# Mutating an antibody Fv against a nucleoside triphosphate pyrophosphohydrolase

The target was a nucleoside triphosphate pyrophosphohydrolase from Roseobacteraceae, possibly one domain of a larger protein. The site comprised its C-terminal helices, the loop between them and two neighbouring loops.

Target sequence: MTTTYEEFSGAKIALIEGTRVVTYLRDNKPEIPFPGLWDLAGGGQENSETPEQCALRETKEEFGLDIDASRVVWRERCQAFTDTTKHSYFLVAHITPTEIATICFGDEGQYWQMMEIEAFLSHPKAIPQLQERLARFLSSQNC

Starting Fv: VH: QVQLLESGAVLARPGTSVKISCKASGFDILYEFLHWVKQRPGQGLEWIGGNFFGFGIEMYDPKFQGRVTITADTSTSTVFMELSSLRSEDTAVYYCARSWESVLEYWGQGTLVTVSS VL: DIQMTQSPSSLSASVGDRVTITCKASQDISFLLSWYQQKPEKAPKSLIYYADVLEDGVPSRFSGSGSGTDYTLTISSLQPEDFATYYCLQSFEYPRTFGGGTKVEIK

Predicted starting complex, target first:
């Protein structure tokens, strides 16, 4: 059995409960990308992990949530915006109010919140690719 | 195939309103970000606003807030932009566009609005 | 609002010349910049997104570069069909803002 390894730039995951999504406000530092924008869970690939493993590892690190890969219901392969030879991934999983109550936000970022999806999609200072990728997921749920 | 077809040129008087249309094909107008862009004769491009109709989301440049109304008719797959209290500086070509990955990827052909007394 | 300062406002060049056009943002926009080409009486056409990714079908003589606040569109060997006005657009935040445009005239 051969396993397929892909070198990708990163994975982001929309963790949805009802009409809300887990978000955090990025640090406003000049040396990081997207300073001061609202962001979703996720980050860069480490080692030989799959997109699901990447996003869920970052979710545990950033929010203290331990989510099984079987919870992922959506996977979109996207263009990485700084490296044309790599892709990035957008994922979706549903979480519960009990899981939200266990969130323990790490020290990367200013603070977090459950944001209404409408508010995230209309936010003037949210990462725009994530607004559009989340919108594509929502479109797929109405067809 | 994504296409955006705008309505024809309009001549309007100052102080009135104009409503122009953008008929979409190849996608569902409720679930895409749609934008309007203004270009005065011989001048540059200016972003007016954007909408995501499925969630009732609208974003406008403050210069247009209160004068612009954007609506959709899903049965005809058409987006409308109404601009009220017209002035001479509203004479322009108005483009509708659909974004993809924060890029204005698909453009209508533009609608010339002429405001004159 | 983020201000996009585009320069030059116009230029004249010969076929085969290397042309550079710059956009400077009033704050860091993290590569969320796109370039558009507009020919007379036509809608704009997307050329480059994410600062340096060419749209499908765009000739390889076009390239984008930059980071932070400073971005550049380069045409490595100007062709007659490149006569047009070029615009940058930031998509880092709303409202979206365009640069003022650069009119490229071919001698």
């Amino acid at each position: 059995m051969t396993t397929t390894y892909e070198e990708f730039s990163g994975a982001k995951i929309a963790l949805i409960e009802g009409t809300r999504v887990v978000t955090y406000l990025r640090d406003n530092k000049p040396e990081i990308p997207f300073p001061g924008l609202w962001d979703l869970a996720g980050g860069g690939q480490e080692n030989s992990e799959t997109p699901e493993q990447c996003a869920l590892r970052e979710t545990k690190e950033e929010f203290g949530l331990d989510i099984d890969a079987s919870r992922v219901v959506w996977r979109e392969r996207c263009q990485a915006f700084t490296d044309t030879t790599k892709h990035s991934y957008f994922l979706v999983a549903h979480i519960t109010p009990t899981e939200i109550a266990t969130i323990c936000f790490g020290d990367e970022g200013q603070y977090w919140q459950m944001m209404e999806i409408e508010a995230f999609l209309s936010h003037p200072k949210a990462i725009p690719q994530l607004q559009e990728r989340l919108a594509r997921f929502l479109s797929s749920q109405n067809c | 195939q994504v296409q955006l077809l705008e309505s024809g040129a309009v001549l309007a008087r100052p102080g009135t309103s104009v409503k122009i249309s953008c008929k979409a094909s190849g996608f569902d107008i409720l679930y895409e970000f749609l934008h309007w862009v203004k270009q005065r004769p011989g001048q540059g491009l200016e972003w007016i606003g954007g909408n995501f109709f499925g969630f009732g989301i609208e974003m406008y440049d403050p210069k247009f807030q209160g004068r612009v109304t954007i609506t959709a008719d899903t049965s005809t797959s058409t987006v409308f932009m109404e601009l009220s209290s017209l002035r001479s500086e509203d004479t322009a070509v108005y483009y509708c566009a659909r974004s993809w990955e924060s890029v204005l990827e698909y453009w209508g052909q533009g609608t010339l609005v002429t405001v004159s007394s | 609002d983020i201000q996009m300062t585009q320069s030059p406002s116009s230029l004249s060049a010969s076929v085969g010349d290397r042309v550079t056009i710059t956009c400077k943002a009033s704050q860091d926009i993290s590569f969320l910049l796109s370039w558009y080409q507009q020919k007379p009486e036509k809608a704009p056409k997307s050329l480059i997104y994410y600062a340096d990714v060419l749209e499908d079908g765009v000739p390889s003589r076009f390239s984008g570069s930059g980071s932070g606040t400073d971005y550049t569109l380069t045409i490595s060997s100007l062709q007659p069909e490149d006569f047009a006005t070029y615009y940058c657009l930031q998509s880092f935040e709303y409202p979206r803002t365009f640069g003022g445009g650069t009119k490229v005239e071919i001698k």

All structures here were computed, and the binding outcomes were judged from their interfaces rather than measured. Numbering runs sequentially along each chain. Antibody residues are marked heavy or light, and all others belong to the target. Each variant was compared with the parent sequence, meaning the best design up to that point.

## Heavy Phe33Gly/light Glu93Asn

Heavy Phe33 lay against Leu121, Glu132 and Ala135, while light Glu93 formed a salt bridge with Lys125. Carrying both mutations, the Fv was predicted to be severely impaired in binding. The complex could not be modelled reliably, and either the lost ring or the lost charge might have been responsible.

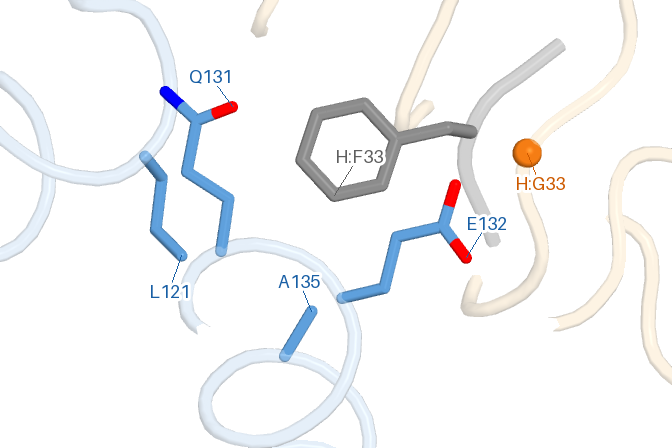
Heavy Phe33Gly near Leu121, Glu132 and Ala135, with the old side chain gray, the new orange and target residues blue. Here and below, any dashes link polar atoms that lie close in one sampled model; the text counts only contacts that most of the models share.

## Light Phe31Tyr/Tyr50Arg

Both original rings touched Phe81, and light Tyr50 also reached Gln129. Under these mutations, predicted affinity went down. Light Tyr31 made no lasting contact. Light Arg50 hydrogen-bonded to Gln79 and the backbone of Ala80 and Phe81, but sat near Arg133, where repulsion may have outweighed those gains.

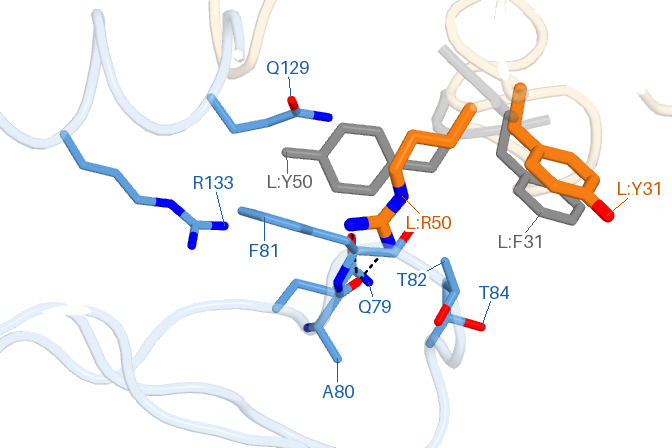
Light Phe31Tyr/Tyr50Arg beside Gln79, Phe81 and Arg133.

## Heavy Phe52Tyr/light Tyr49Trp

Heavy Phe52 rested on Ala135, and light Tyr49, a framework residue, grazed Gln79. Computed affinity following the mutations was roughly maintained. The new hydroxyl bonded to the Ala135 backbone and the tryptophan met Gln79 and Phe81, but light Phe31 left Phe81, perhaps cancelling the benefit.

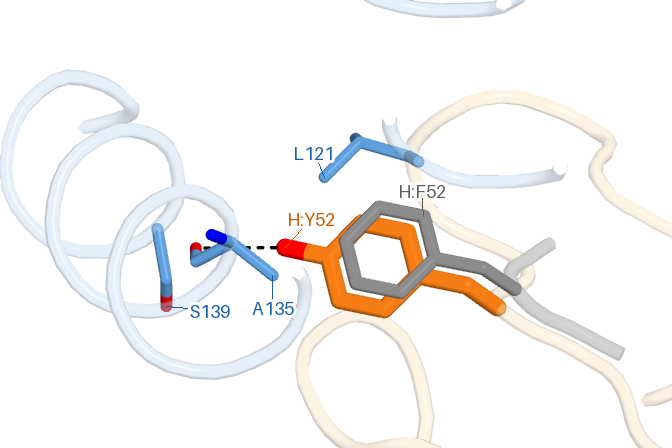
Heavy Phe52Tyr near Leu121, Ala135 and Ser139.

## Light Phe31Met/Leu32Gly

Light Phe31 contacted Phe81, and light Leu32 bridged Phe34 and Pro128. Given this pair, the Fv was expected to bind much worse. The methionine still reached Phe81, whereas the glycine held nothing. An emptied hydrophobic patch was the likelier cause, although the mutations were not separated.

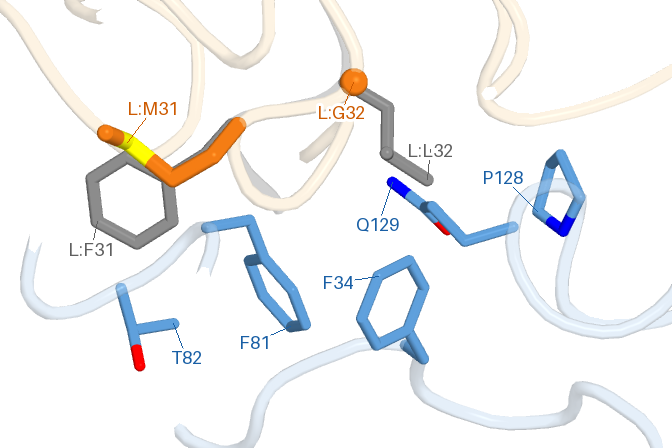
Light Phe31Met/Leu32Gly among Phe34, Phe81 and Pro128.

## Heavy Phe33Arg/Met59Tyr

Heavy Phe33 covered Leu121, Glu132 and Ala135, and heavy Met59 leaned on Ser122. The combination probably impaired binding, by the prediction. The replacements hydrogen-bonded to the backbone of Leu121 and Ser122 respectively, but the original packing disappeared. Polar bonds seemed a poor exchange for it here.

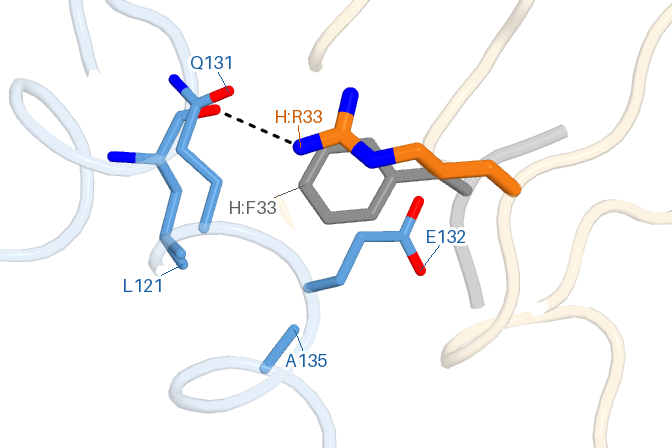
Heavy Phe33Arg facing Leu121, Glu132 and Ala135.

## Light Asp28Ile/Glu93Gln

Light Asp28 only brushed Pro30 and Pro35, while light Glu93 paired with Lys125. In the model, these mutations appeared about neutral. The isoleucine settled against both prolines, and the glutamine stayed on Lys125 without the salt bridge. Either the charge was dispensable or the added packing compensated.

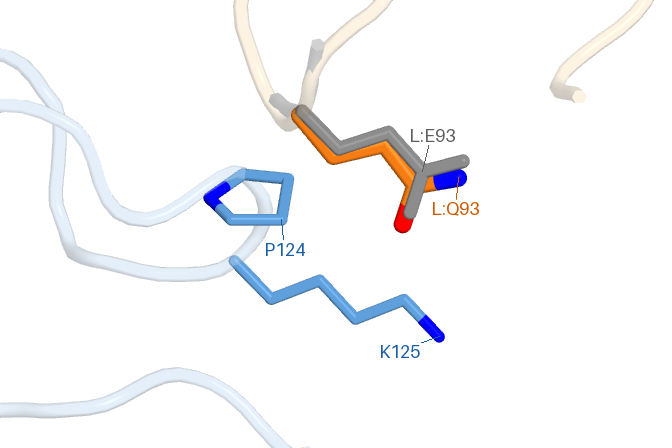
Light Glu93Gln beside Pro124 and Lys125.

## Heavy Ser102His

Heavy Ser102 sat against Pro128 and made a backbone hydrogen bond to Glu132. With histidine there, predicted binding was far weaker than the parent's. No dependable bound arrangement emerged, suggesting that this close approach to the helix left no room for a ring.

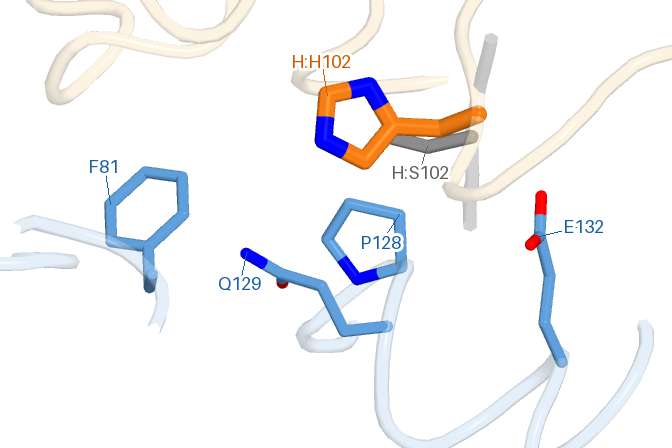
Heavy Ser102His near Pro128, Gln129 and Glu132.

## Heavy Phe55Gly

Heavy Phe55 nestled among Ile117, Glu118, Leu121 and Leu138. Under this mutation, modelled affinity dropped sharply. Glycine scarcely reached Glu118 and lost the rest, presumably leaving a largely hydrophobic surface between the helices uncovered.

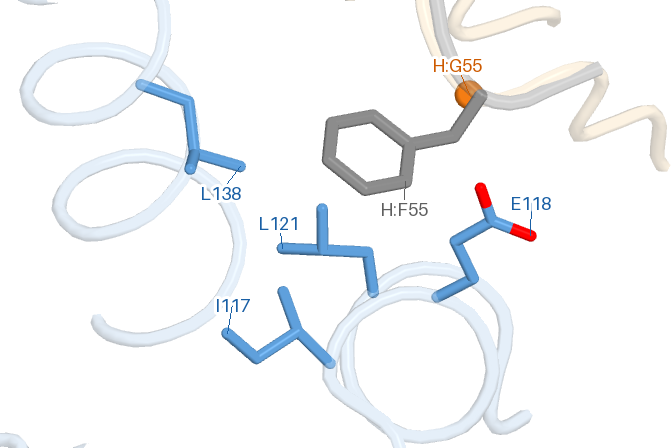
Heavy Phe55Gly with Ile117, Glu118, Leu121 and Leu138.

## Heavy Tyr31His

Heavy Tyr31 contacted Ser139 and Asn142, hydrogen-bonding to the latter. Predicted affinity following the mutation increased, and this variant became the parent sequence. Histidine gave up Asn142 and bonded to Ser139, which heavy Phe52 now also touched. The smaller polar ring may have seated the helix more snugly.

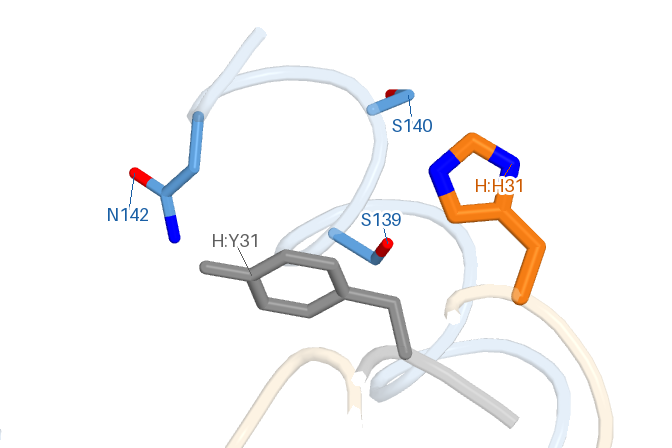
Heavy Tyr31His alongside Ser139 and Asn142.

## Light Asp28Pro/Leu32Phe

In the new parent, light Asp28 touched Pro35, and light Leu32 still spanned Phe34 and Pro128. Given these mutations, the Fv was expected to bind far worse. The proline lost contact, while the phenylalanine kept both partners and added Gln129. Crowding by the ring or distortion of the loop by proline could explain it.

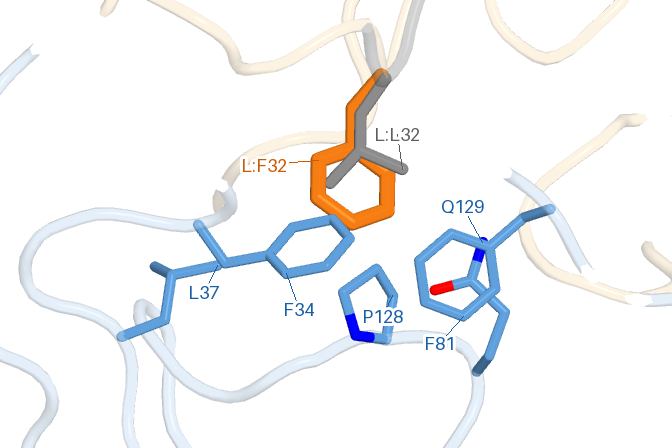
Light Leu32Phe among Phe34, Pro128 and Gln129.

## Light Glu93Leu

Light Glu93 offered Lys125 both packing and an opposite charge. Leucine probably impaired binding greatly, according to the model. It kept only the packing, and elsewhere heavy Ser102 left Pro128 and light Tyr50 lost a hydrogen bond to Gln129. Since glutamine had been tolerated in a double mutant, polarity may have mattered more than charge.

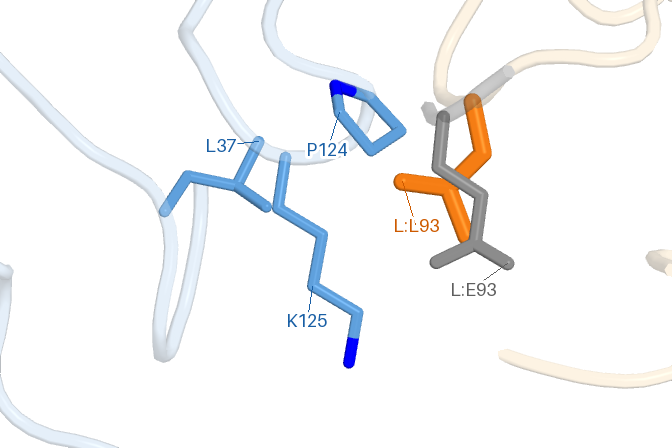
Light Glu93Leu near Leu37, Pro124 and Lys125.

## Heavy Phe55His/light Arg96Val

Heavy Phe55 lay on Ile117, Glu118, Leu121 and Leu138, and light Arg96 just reached Pro128. In the prediction, the pair appeared to compromise binding severely. Histidine retained only Leu138, and valine made no persistent contact. A polar ring plausibly suited this greasy surface poorly, though losing the arginine may have contributed.

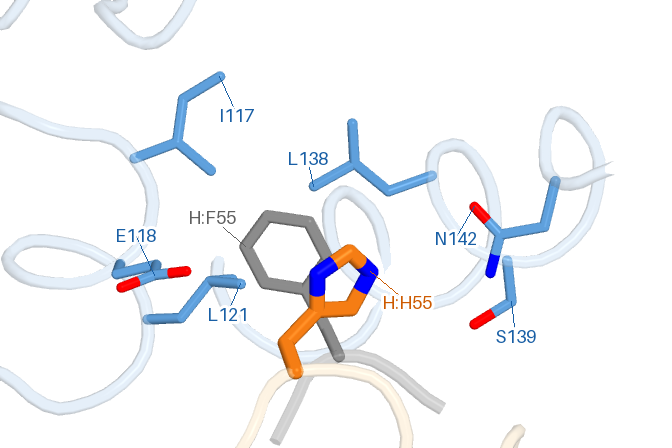
Heavy Phe55His near Ile117, Leu121 and Leu138.

## Light Leu32Met

Light Leu32 fitted against Phe34 and Pro128. Carrying methionine, the Fv was predicted to bind less well than its parent. The longer chain kept both contacts and reached Gln129, but heavy Ser102 came off Pro128 and light Phe31 off Phe81. Together with the glycine and phenylalanine variants, this suggested a space matched to leucine's size and shape.

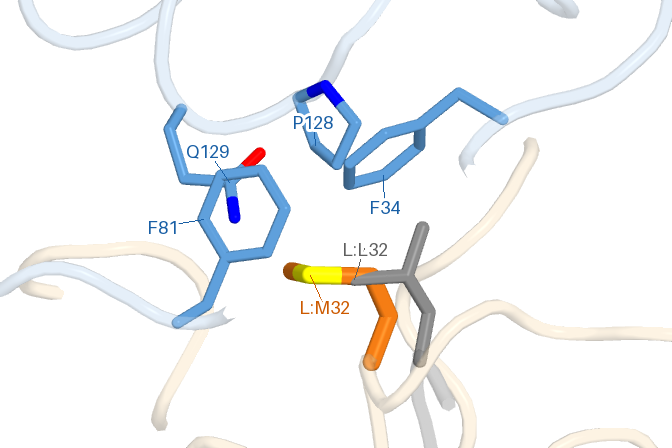
Light Leu32Met with Phe34, Phe81, Pro128 and Gln129.

## Heavy Phe55Met/light Val53Leu

Heavy Phe55 contacted Ile117, Glu118, Leu121 and Leu138, and light Val53 touched Thr84. Under these mutations, computed affinity went up, and both were carried forward. Methionine kept the two leucines and exchanged its other partners for Ala135 and Ser139, while light Leu53 stayed on Thr84. Heavy Glu32 also gained a salt bridge to Arg136. A flexible hydrophobic chain may have fitted the helices better, but neither mutation was tested alone.

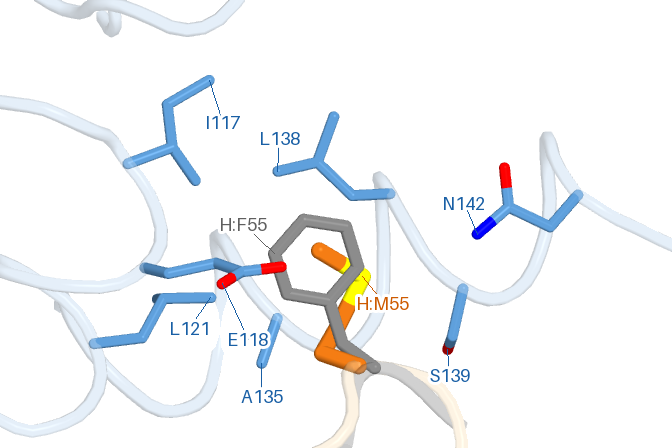
Heavy Phe55Met among Leu121, Ala135, Leu138 and Ser139.

## Light Phe92Leu

Light Phe92 lay across Pro35 and Leu37. Predicted affinity following the mutation decreased steeply. Leucine kept Leu37 but traded Pro35 for Phe34, and the salt bridge from light Glu93 to Lys125 broke. The broad ring may have helped position this loop.

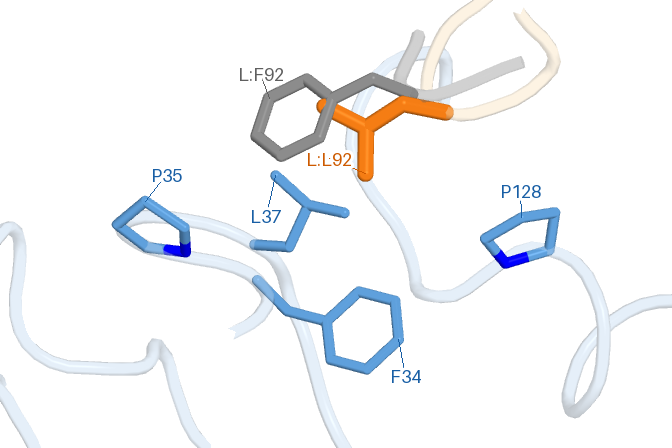
Light Phe92Leu near Phe34, Pro35 and Leu37.

## What the predictions favored

The best design combined heavy Tyr31His/Phe55Met with light Val53Leu. It was predicted to bind far better than the starting Fv, with a confidently modelled interface.

Its sequence: VH: QVQLLESGAVLARPGTSVKISCKASGFDILHEFLHWVKQRPGQGLEWIGGNFFGMGIEMYDPKFQGRVTITADTSTSTVFMELSSLRSEDTAVYYCARSWESVLEYWGQGTLVTVSS VL: DIQMTQSPSSLSASVGDRVTITCKASQDISFLLSWYQQKPEKAPKSLIYYADLLEDGVPSRFSGSGSGTDYTLTISSLQPEDFATYYCLQSFEYPRTFGGGTKVEIK

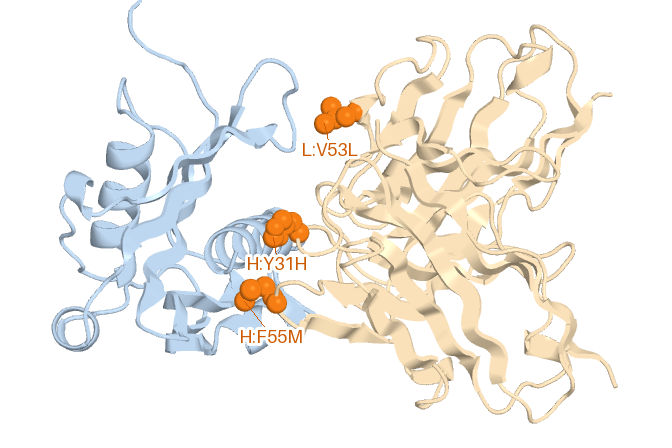
The whole final complex, with the target pale blue, the Fv pale orange and the side chains that differ from the start as orange spheres.

Along the helices, the predictions favored a substantial hydrophobic residue at heavy 55 over Leu121 and Leu138, histidine at heavy 31 by Ser139, and a small serine at heavy 102 by Pro128. Heavy Phe33 was best retained, though it was only changed in pairs. Heavy Ser99 bonded to Glu132, heavy Glu101 paired with Arg133 and Arg136, and heavy Glu32 with Arg136, but none of these was varied.

On the light chain, the models preferred leucine at 32 against Phe34 and Pro128, phenylalanine at 92 over Pro35 and Leu37, and glutamate, or possibly glutamine, at 93 beside Lys125. They argued against glycine at packing positions, bulk at heavy 102, leucine at light 93 and, more tentatively, positive charge near Arg133. Extra contacts were no guarantee of better predicted binding, particularly when existing ones were displaced.